A lone cysteine sits amid the hydrophobic side chains of a largely helical, charge-rimmed site on the aminotransferase-like plant mobile domain-containing protein from Maleae. This site was the target of a 66-residue minibinder. Every structure and binding verdict here was computed, and none was measured.

Target sequence: MRNKFTHDVRVLVRDKCSANWESWRIVPEEIKTHLVDEFEPDWDIDQSDPNLMKCIDNIFKSSFRKWKFDVQCEAELNRIPKPPAVE

Starting binder: PKELERLLYGLDDDDRETAKIFVSYLRANGKSKEAIEYVRAFRKADVDERANFIYDLIMDKRARRQ

In silico complex, binder last:
Amino acid sequence: MRNKFTHDVRVLVRDKCSANWESWRIVPEEIKTHLVDEFEPDWDIDQSDPNLMKCIDNIFKSSFRKWKFDVQCEAELNRIPKPPAVE
Amino acid sequence: PKELERLLYGLDDDDRETAKIFVSYLRANGKSKEAIEYVRAFRKADVDERANFIYDLIMDKRARRQ
């Protein structure tokens, strides 16, 4: 179950976010809301818990930053970036 | 304790807030001794391991409802 949880975080970020967004702060609120809404049914997230929601937002932020870093590293090695979600 | 404060202070603002939430949860559930060890592990954790801490929090909250 833990591996599915971390996998779902990575997949949602890759599917919904753009690597062109410079930071998590500029990610549209609509996108952030959509990420949580897609995530909530599988994991029984209590969206009325503000502390839990802060923790979840921070995890998405960290995954977004890691994904962007990986995309940039892959581009430098291959000179042609590949879309992360095709596989 | 003073060591816990040092460990939390070394985190950036978002990570500090996440760690504080977990410490508060541990204290509320009688696990105050585990707080320092948790923050040490959190500081060293990569993204996947930090996500696992949140998974553990979610599962523990669900177990307490049962």

The binder began with its fourth helix lying across the target's Phe5, Cys55 and Ile59, and its second helix alongside the target's Lys54, Asn58 and Lys61. Each variant was made from the running best and compared with it.

## Variant 1: position 14

Asp14Leu left the binder about as likely to bind, by the model. In the second helix, Asp14 had formed a salt bridge with target Lys61. Leucine instead packed against that lysine and target Asn58, adding a backbone hydrogen bond to the latter. The exchange appeared even and was not kept.

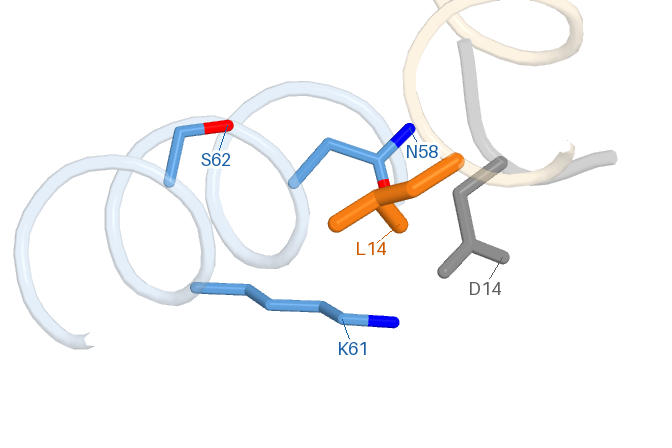
Asp14Leu near target Asn58, Lys61 and Ser62, with the old side chain gray, the new one orange and target residues blue. Only one of the repeated predictions is pictured each time, with dashes for its possible hydrogen bonds; only those that persist from model to model count as bonds in the text.

## Variant 2: positions 54 and 57

Ile54Val with Leu57Pro was strongly disfavored by the calculation. Ile54 had rested on target Cys55 and Ile59, while Leu57 grazed target Leu52. The variant could not be placed reliably. Proline may have disrupted the fourth helix, though valine's shorter reach could also have mattered.

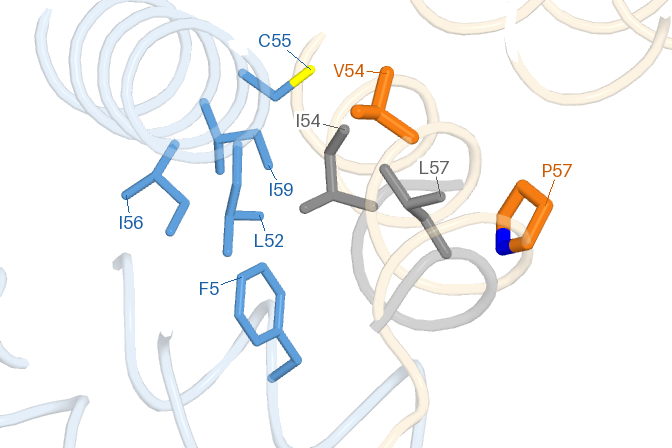
Ile54Val and Leu57Pro with target Phe5, Leu52, Cys55 and Ile59.

## Variant 3: position 21

Ile21Val made no clear difference to the prediction and was set aside. The smaller side chain still met target Asn51 and Cys55 but no longer reached Lys54, suggesting that this second-helix contact was dispensable.

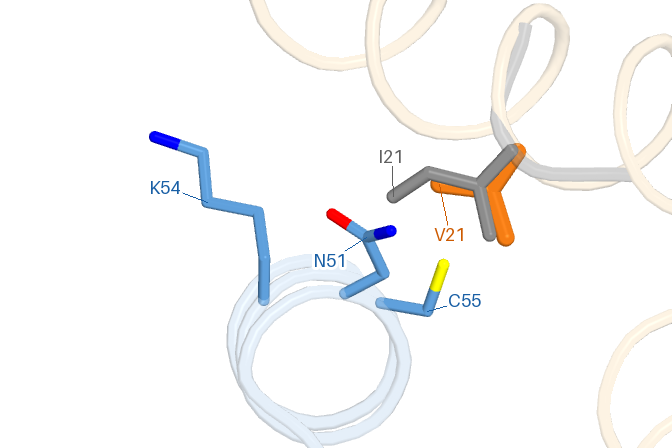
Ile21Val beside target Asn51, Lys54 and Cys55.

## Variant 4: positions 14 and 55

With Asp14Glu and Tyr55Asp, the binder was far less likely to bind, by the model. Tyr55, in the fourth helix, had packed against target Met1, Arg2, Phe5 and Trp43. No dependable complex emerged, but a short, charged side chain would be a poor match for that largely nonpolar patch.

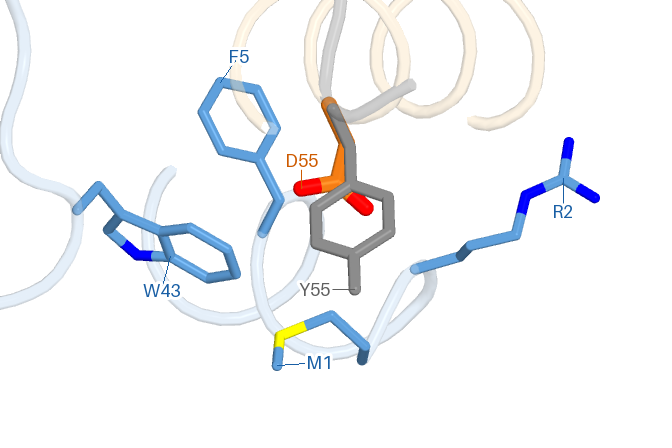
Tyr55Asp among target Met1, Arg2, Phe5 and Trp43.

## Variant 5: positions 54 and 55

The calculation heavily disfavored Ile54Lys with Tyr55Glu. Both substitutions put charges where the binder had covered hydrophobic target residues, including Ile59 and Phe5. Burying charge is costly, which may explain why the binding arrangement became uncertain.

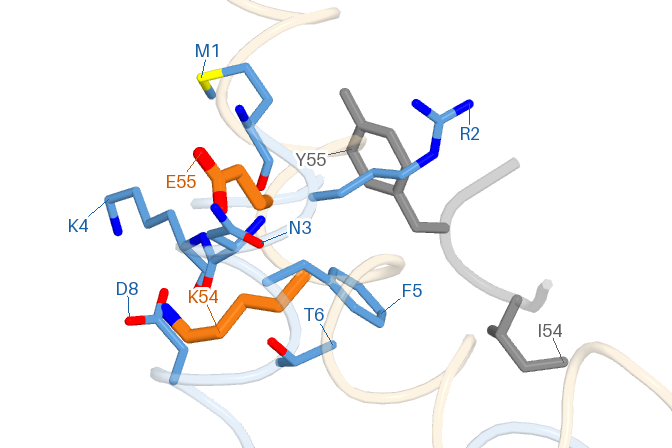
Tyr55Glu and Ile54Lys, laid onto the earlier design's pose, near target Met1, Arg2, Phe5 and Thr6.

## Variant 6: positions 43 and 62

Arg43Ala with Arg62Lys was neither favored nor disfavored, and was dropped. Binder position 43, in the third helix, had no consistent target contact either way. At position 62, lysine lay against target Asp44 as arginine had, preserving the positive charge.

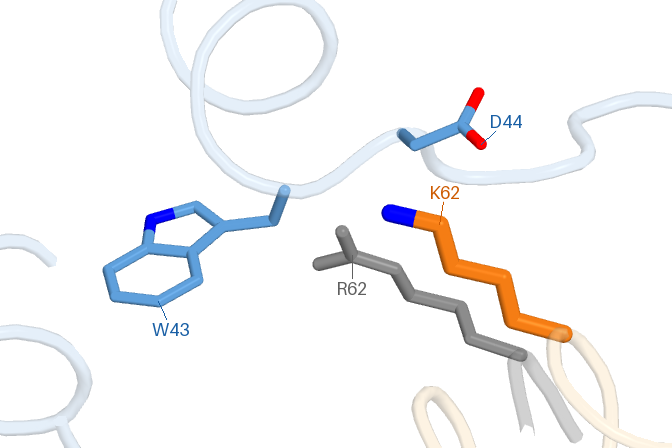
Arg62Lys next to target Trp43 and Asp44.

## Variant 7: positions 58 and 61

Ile58Thr with Lys61Asn made binding less likely, by the model. Ile58 had nestled against target Phe5, Ile45 and Leu52, and binder Lys61 had paired with target Asp49. The variant's placement was unreliable, and either reduced hydrophobic bulk or the missing charge could have contributed.

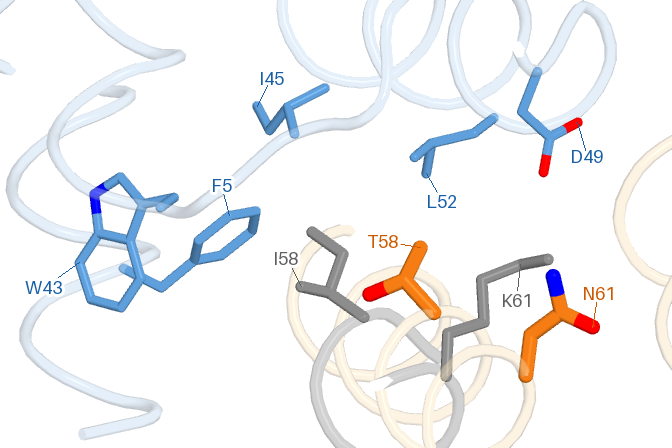
Ile58Thr and Lys61Asn with target Phe5, Ile45, Asp49 and Leu52.

## Variant 8: positions 14 and 65

Asp14Glu with Arg65Met came out roughly level in the calculation and was not adopted. Glutamate maintained the salt bridge to target Lys61, while methionine gave up the one to target Asp44. Since Asp14Glu was tolerated here, Tyr55Asp was the likelier cause of the decline in variant 4.

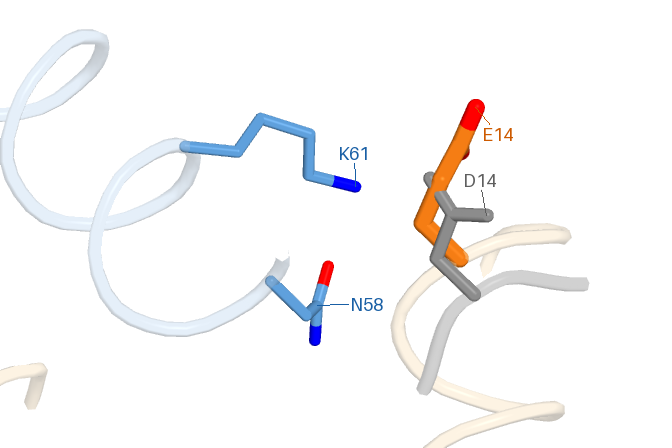
Asp14Glu facing target Asn58 and Lys61.

## Variant 9: positions 18 and 62

Thr18Val with Arg62Asn was favored by the calculation and became the running best. Threonine had hydrogen-bonded to target Asn58, whereas the similarly shaped but nonpolar valine packed against Asn58 and Cys55. Asn62 kept arginine's contact with target Asp44 and added hydrogen bonds to the backbone of Trp43 and Asp44. An amide suits an exposed loop backbone, but either substitution could have supplied the gain.

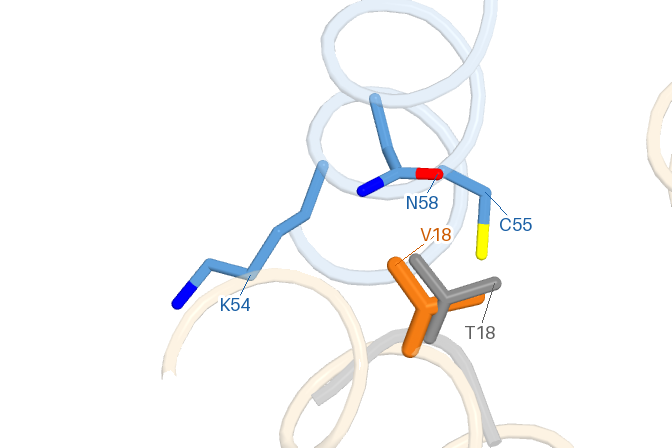
Thr18Val near target Lys54, Cys55 and Asn58.

## Variant 10: positions 1 and 50

Adding Pro1Ser and Arg50Met made the binder more likely to bind, by the model, and both were carried forward. Position 1 had no lasting target contact before or after. Arg50 had only brushed target Ile59, but methionine settled against Ile59 and Ser62, plausibly extending the hydrophobic interface.

The second helix's contacts also shifted. Binder Asp15 gained salt bridges to target Lys61 and Arg65, while Asp14 lost its bridge and Val18 left target Cys55.

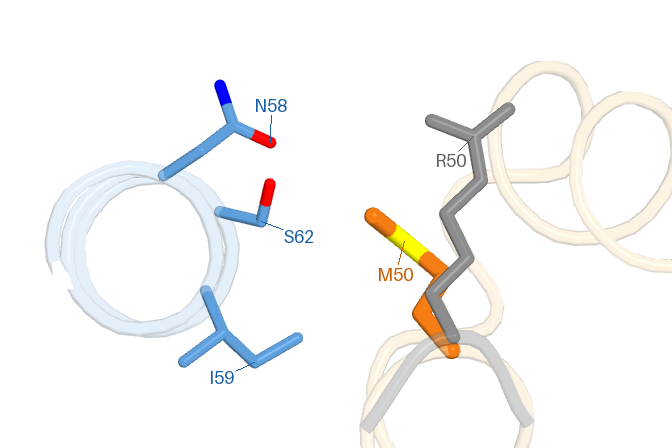
Arg50Met beside target Asn58, Ile59 and Ser62.

## Variant 11: positions 12 and 61

Asp12Asn with Lys61Asn was disfavored by the calculation. In the running best, the binder's loop residue Asp12 paired with target Arg65, and its Lys61 paired with target Asp49 while leaning on Leu52. The neutral asparagines formed neither salt bridge, which probably accounted for the setback.

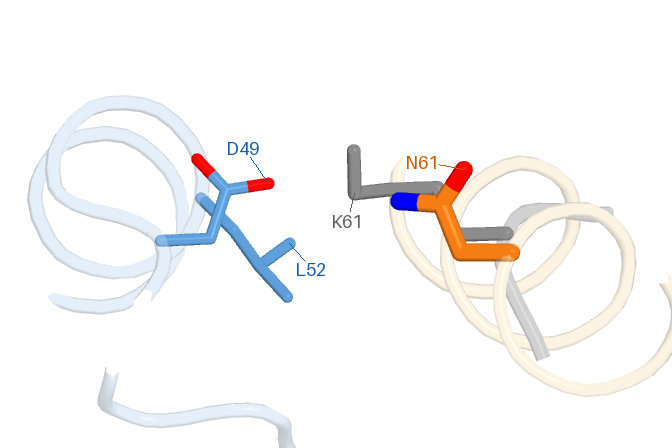
Lys61Asn with target Asp49 and Leu52.

## Variant 12: position 22

By the model, Phe22Met made the binder far more likely to bind, and it joined the running best. Phe22, in the second helix, had touched target Cys55, yet methionine made no persistent target contact. Instead, binder Ile21 and Leu57 gained packing on Cys55, and Ile54 on target Ile59. Replacing a rigid ring with a flexible chain may have let these neighbors seat better, an indirect benefit.

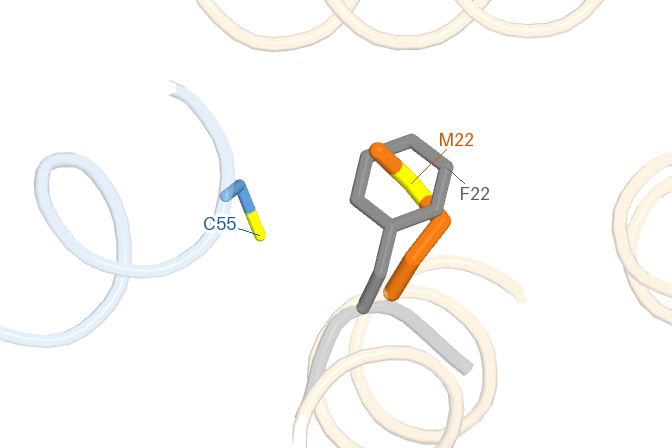
Phe22Met near target Cys55.

## Variant 13: positions 55 and 62

Tyr55Asn with Asn62Asp was sharply disfavored by the calculation, and no trustworthy pose remained. Asparagine lacked the ring that had covered target Phe5 and Trp43. Aspartate could not donate side-chain hydrogen bonds to the target backbone and might have been repelled by target Asp44.

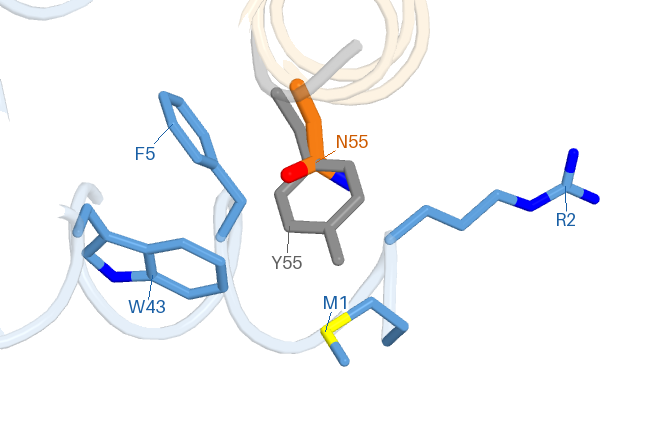
Tyr55Asn among target Met1, Arg2, Phe5 and Trp43.

## Variant 14: positions 51 and 52

Ala51Tyr and Asn52Trp together left the binder much less likely to bind, by the model. Tyrosine retained alanine's contacts with target Phe5, Thr6 and Ile59, reached Val9 and hydrogen-bonded to Ser63. Tryptophan lay against target Arg2, as asparagine had. However, binder Val47, Asp48 and Met50 all lost packing, suggesting that the extra bulk wedged the fourth helix away.

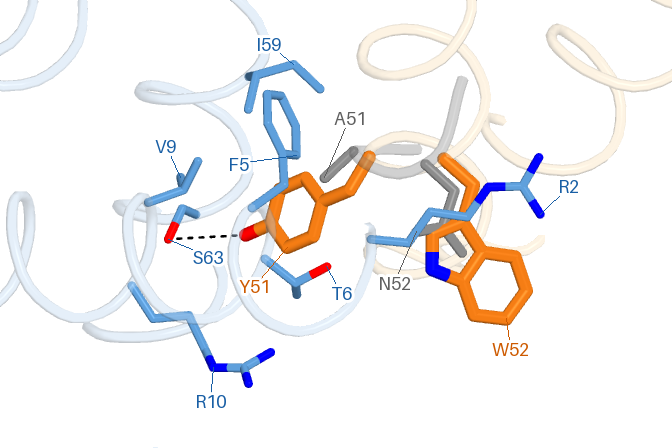
Ala51Tyr and Asn52Trp with target Arg2, Phe5, Thr6, Val9, Ile59 and Ser63.

## Variant 15: positions 57 and 62

The calculation disfavored Leu57Arg with Asn62Gly by a wide margin. Leucine had packed on target Leu52 and Cys55, which arginine merely skimmed. Glycine lost the hydrogen bonds to the target's Trp43 and Asp44 backbone. Both losses were plausible causes, and glycine may also have loosened the helix.

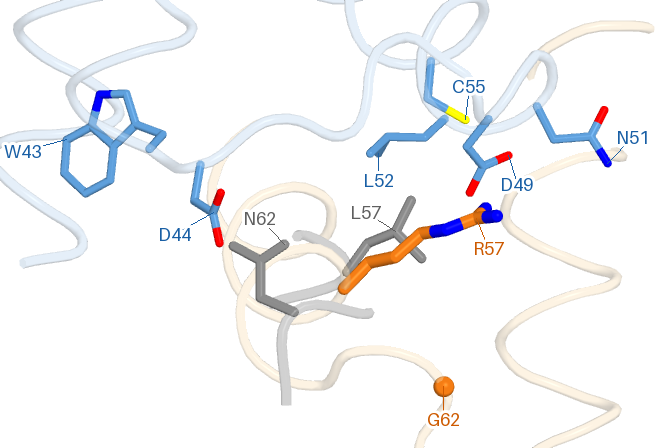
Leu57Arg and Asn62Gly near target Trp43, Asp44, Leu52 and Cys55.

## Variant 16: positions 15 and 55

Asp15Tyr with Tyr55Leu was far less likely to bind, by the model. Tyr15 surrendered aspartate's hydrogen bond to target Asn58 and its salt bridges to target Lys61 and Arg65, although binder Asp14 took over those bridges. Leu55 touched the same target residues as tyrosine, perhaps less snugly. The contacts did not fully explain so large a drop.

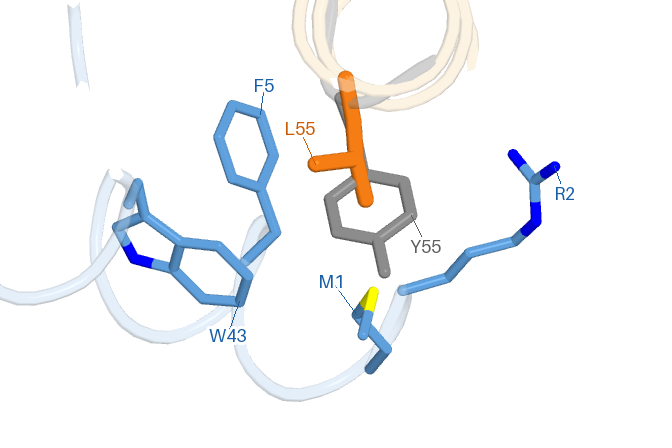
Tyr55Leu among target Met1, Arg2, Phe5 and Trp43.

## The final design

The overall best was variant 12, carrying Pro1Ser, Thr18Val, Phe22Met, Arg50Met and Arg62Asn. It was far more likely to bind than the starting design, by the model, and its interface was predicted with confidence.

Final binder: SKELERLLYGLDDDDREVAKIMVSYLRANGKSKEAIEYVRAFRKADVDEMANFIYDLIMDKNARRQ

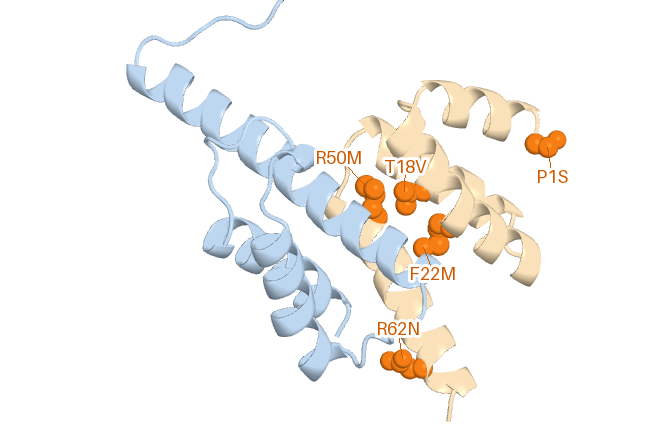
The final complex, with the target pale blue, the binder pale orange and side chains that differ from the start as orange spheres.

## What this target wants

The predictions favored a hydrophobic fourth-helix face. Binder Met50, Ile54, Leu57 and Ile58 covered target Phe5, Ile45, Leu52, Cys55 and Ile59, with a small Ala51 fitting between the helices and Tyr55 resting on target Phe5 and Trp43. In the second helix, nonpolar side chains served at positions 18 and 21, and methionine was preferred to phenylalanine at 22.

Around the rim, the favored design offered acids to basic target residues: Asp15 to Lys61 and Arg65, Asp48 to Arg10, and Asp56 to Arg2. Binder Lys61 met target Asp49, and Asn62 hydrogen-bonded to the target's loop backbone.

The calculations argued against charge or proline in the hydrophobic face, bulky rings at binder positions 51 and 52, replacing Tyr55, and neutralizing the salt bridges from positions 12 and 61. These cautions came from paired substitutions, so the share of each position remained uncertain.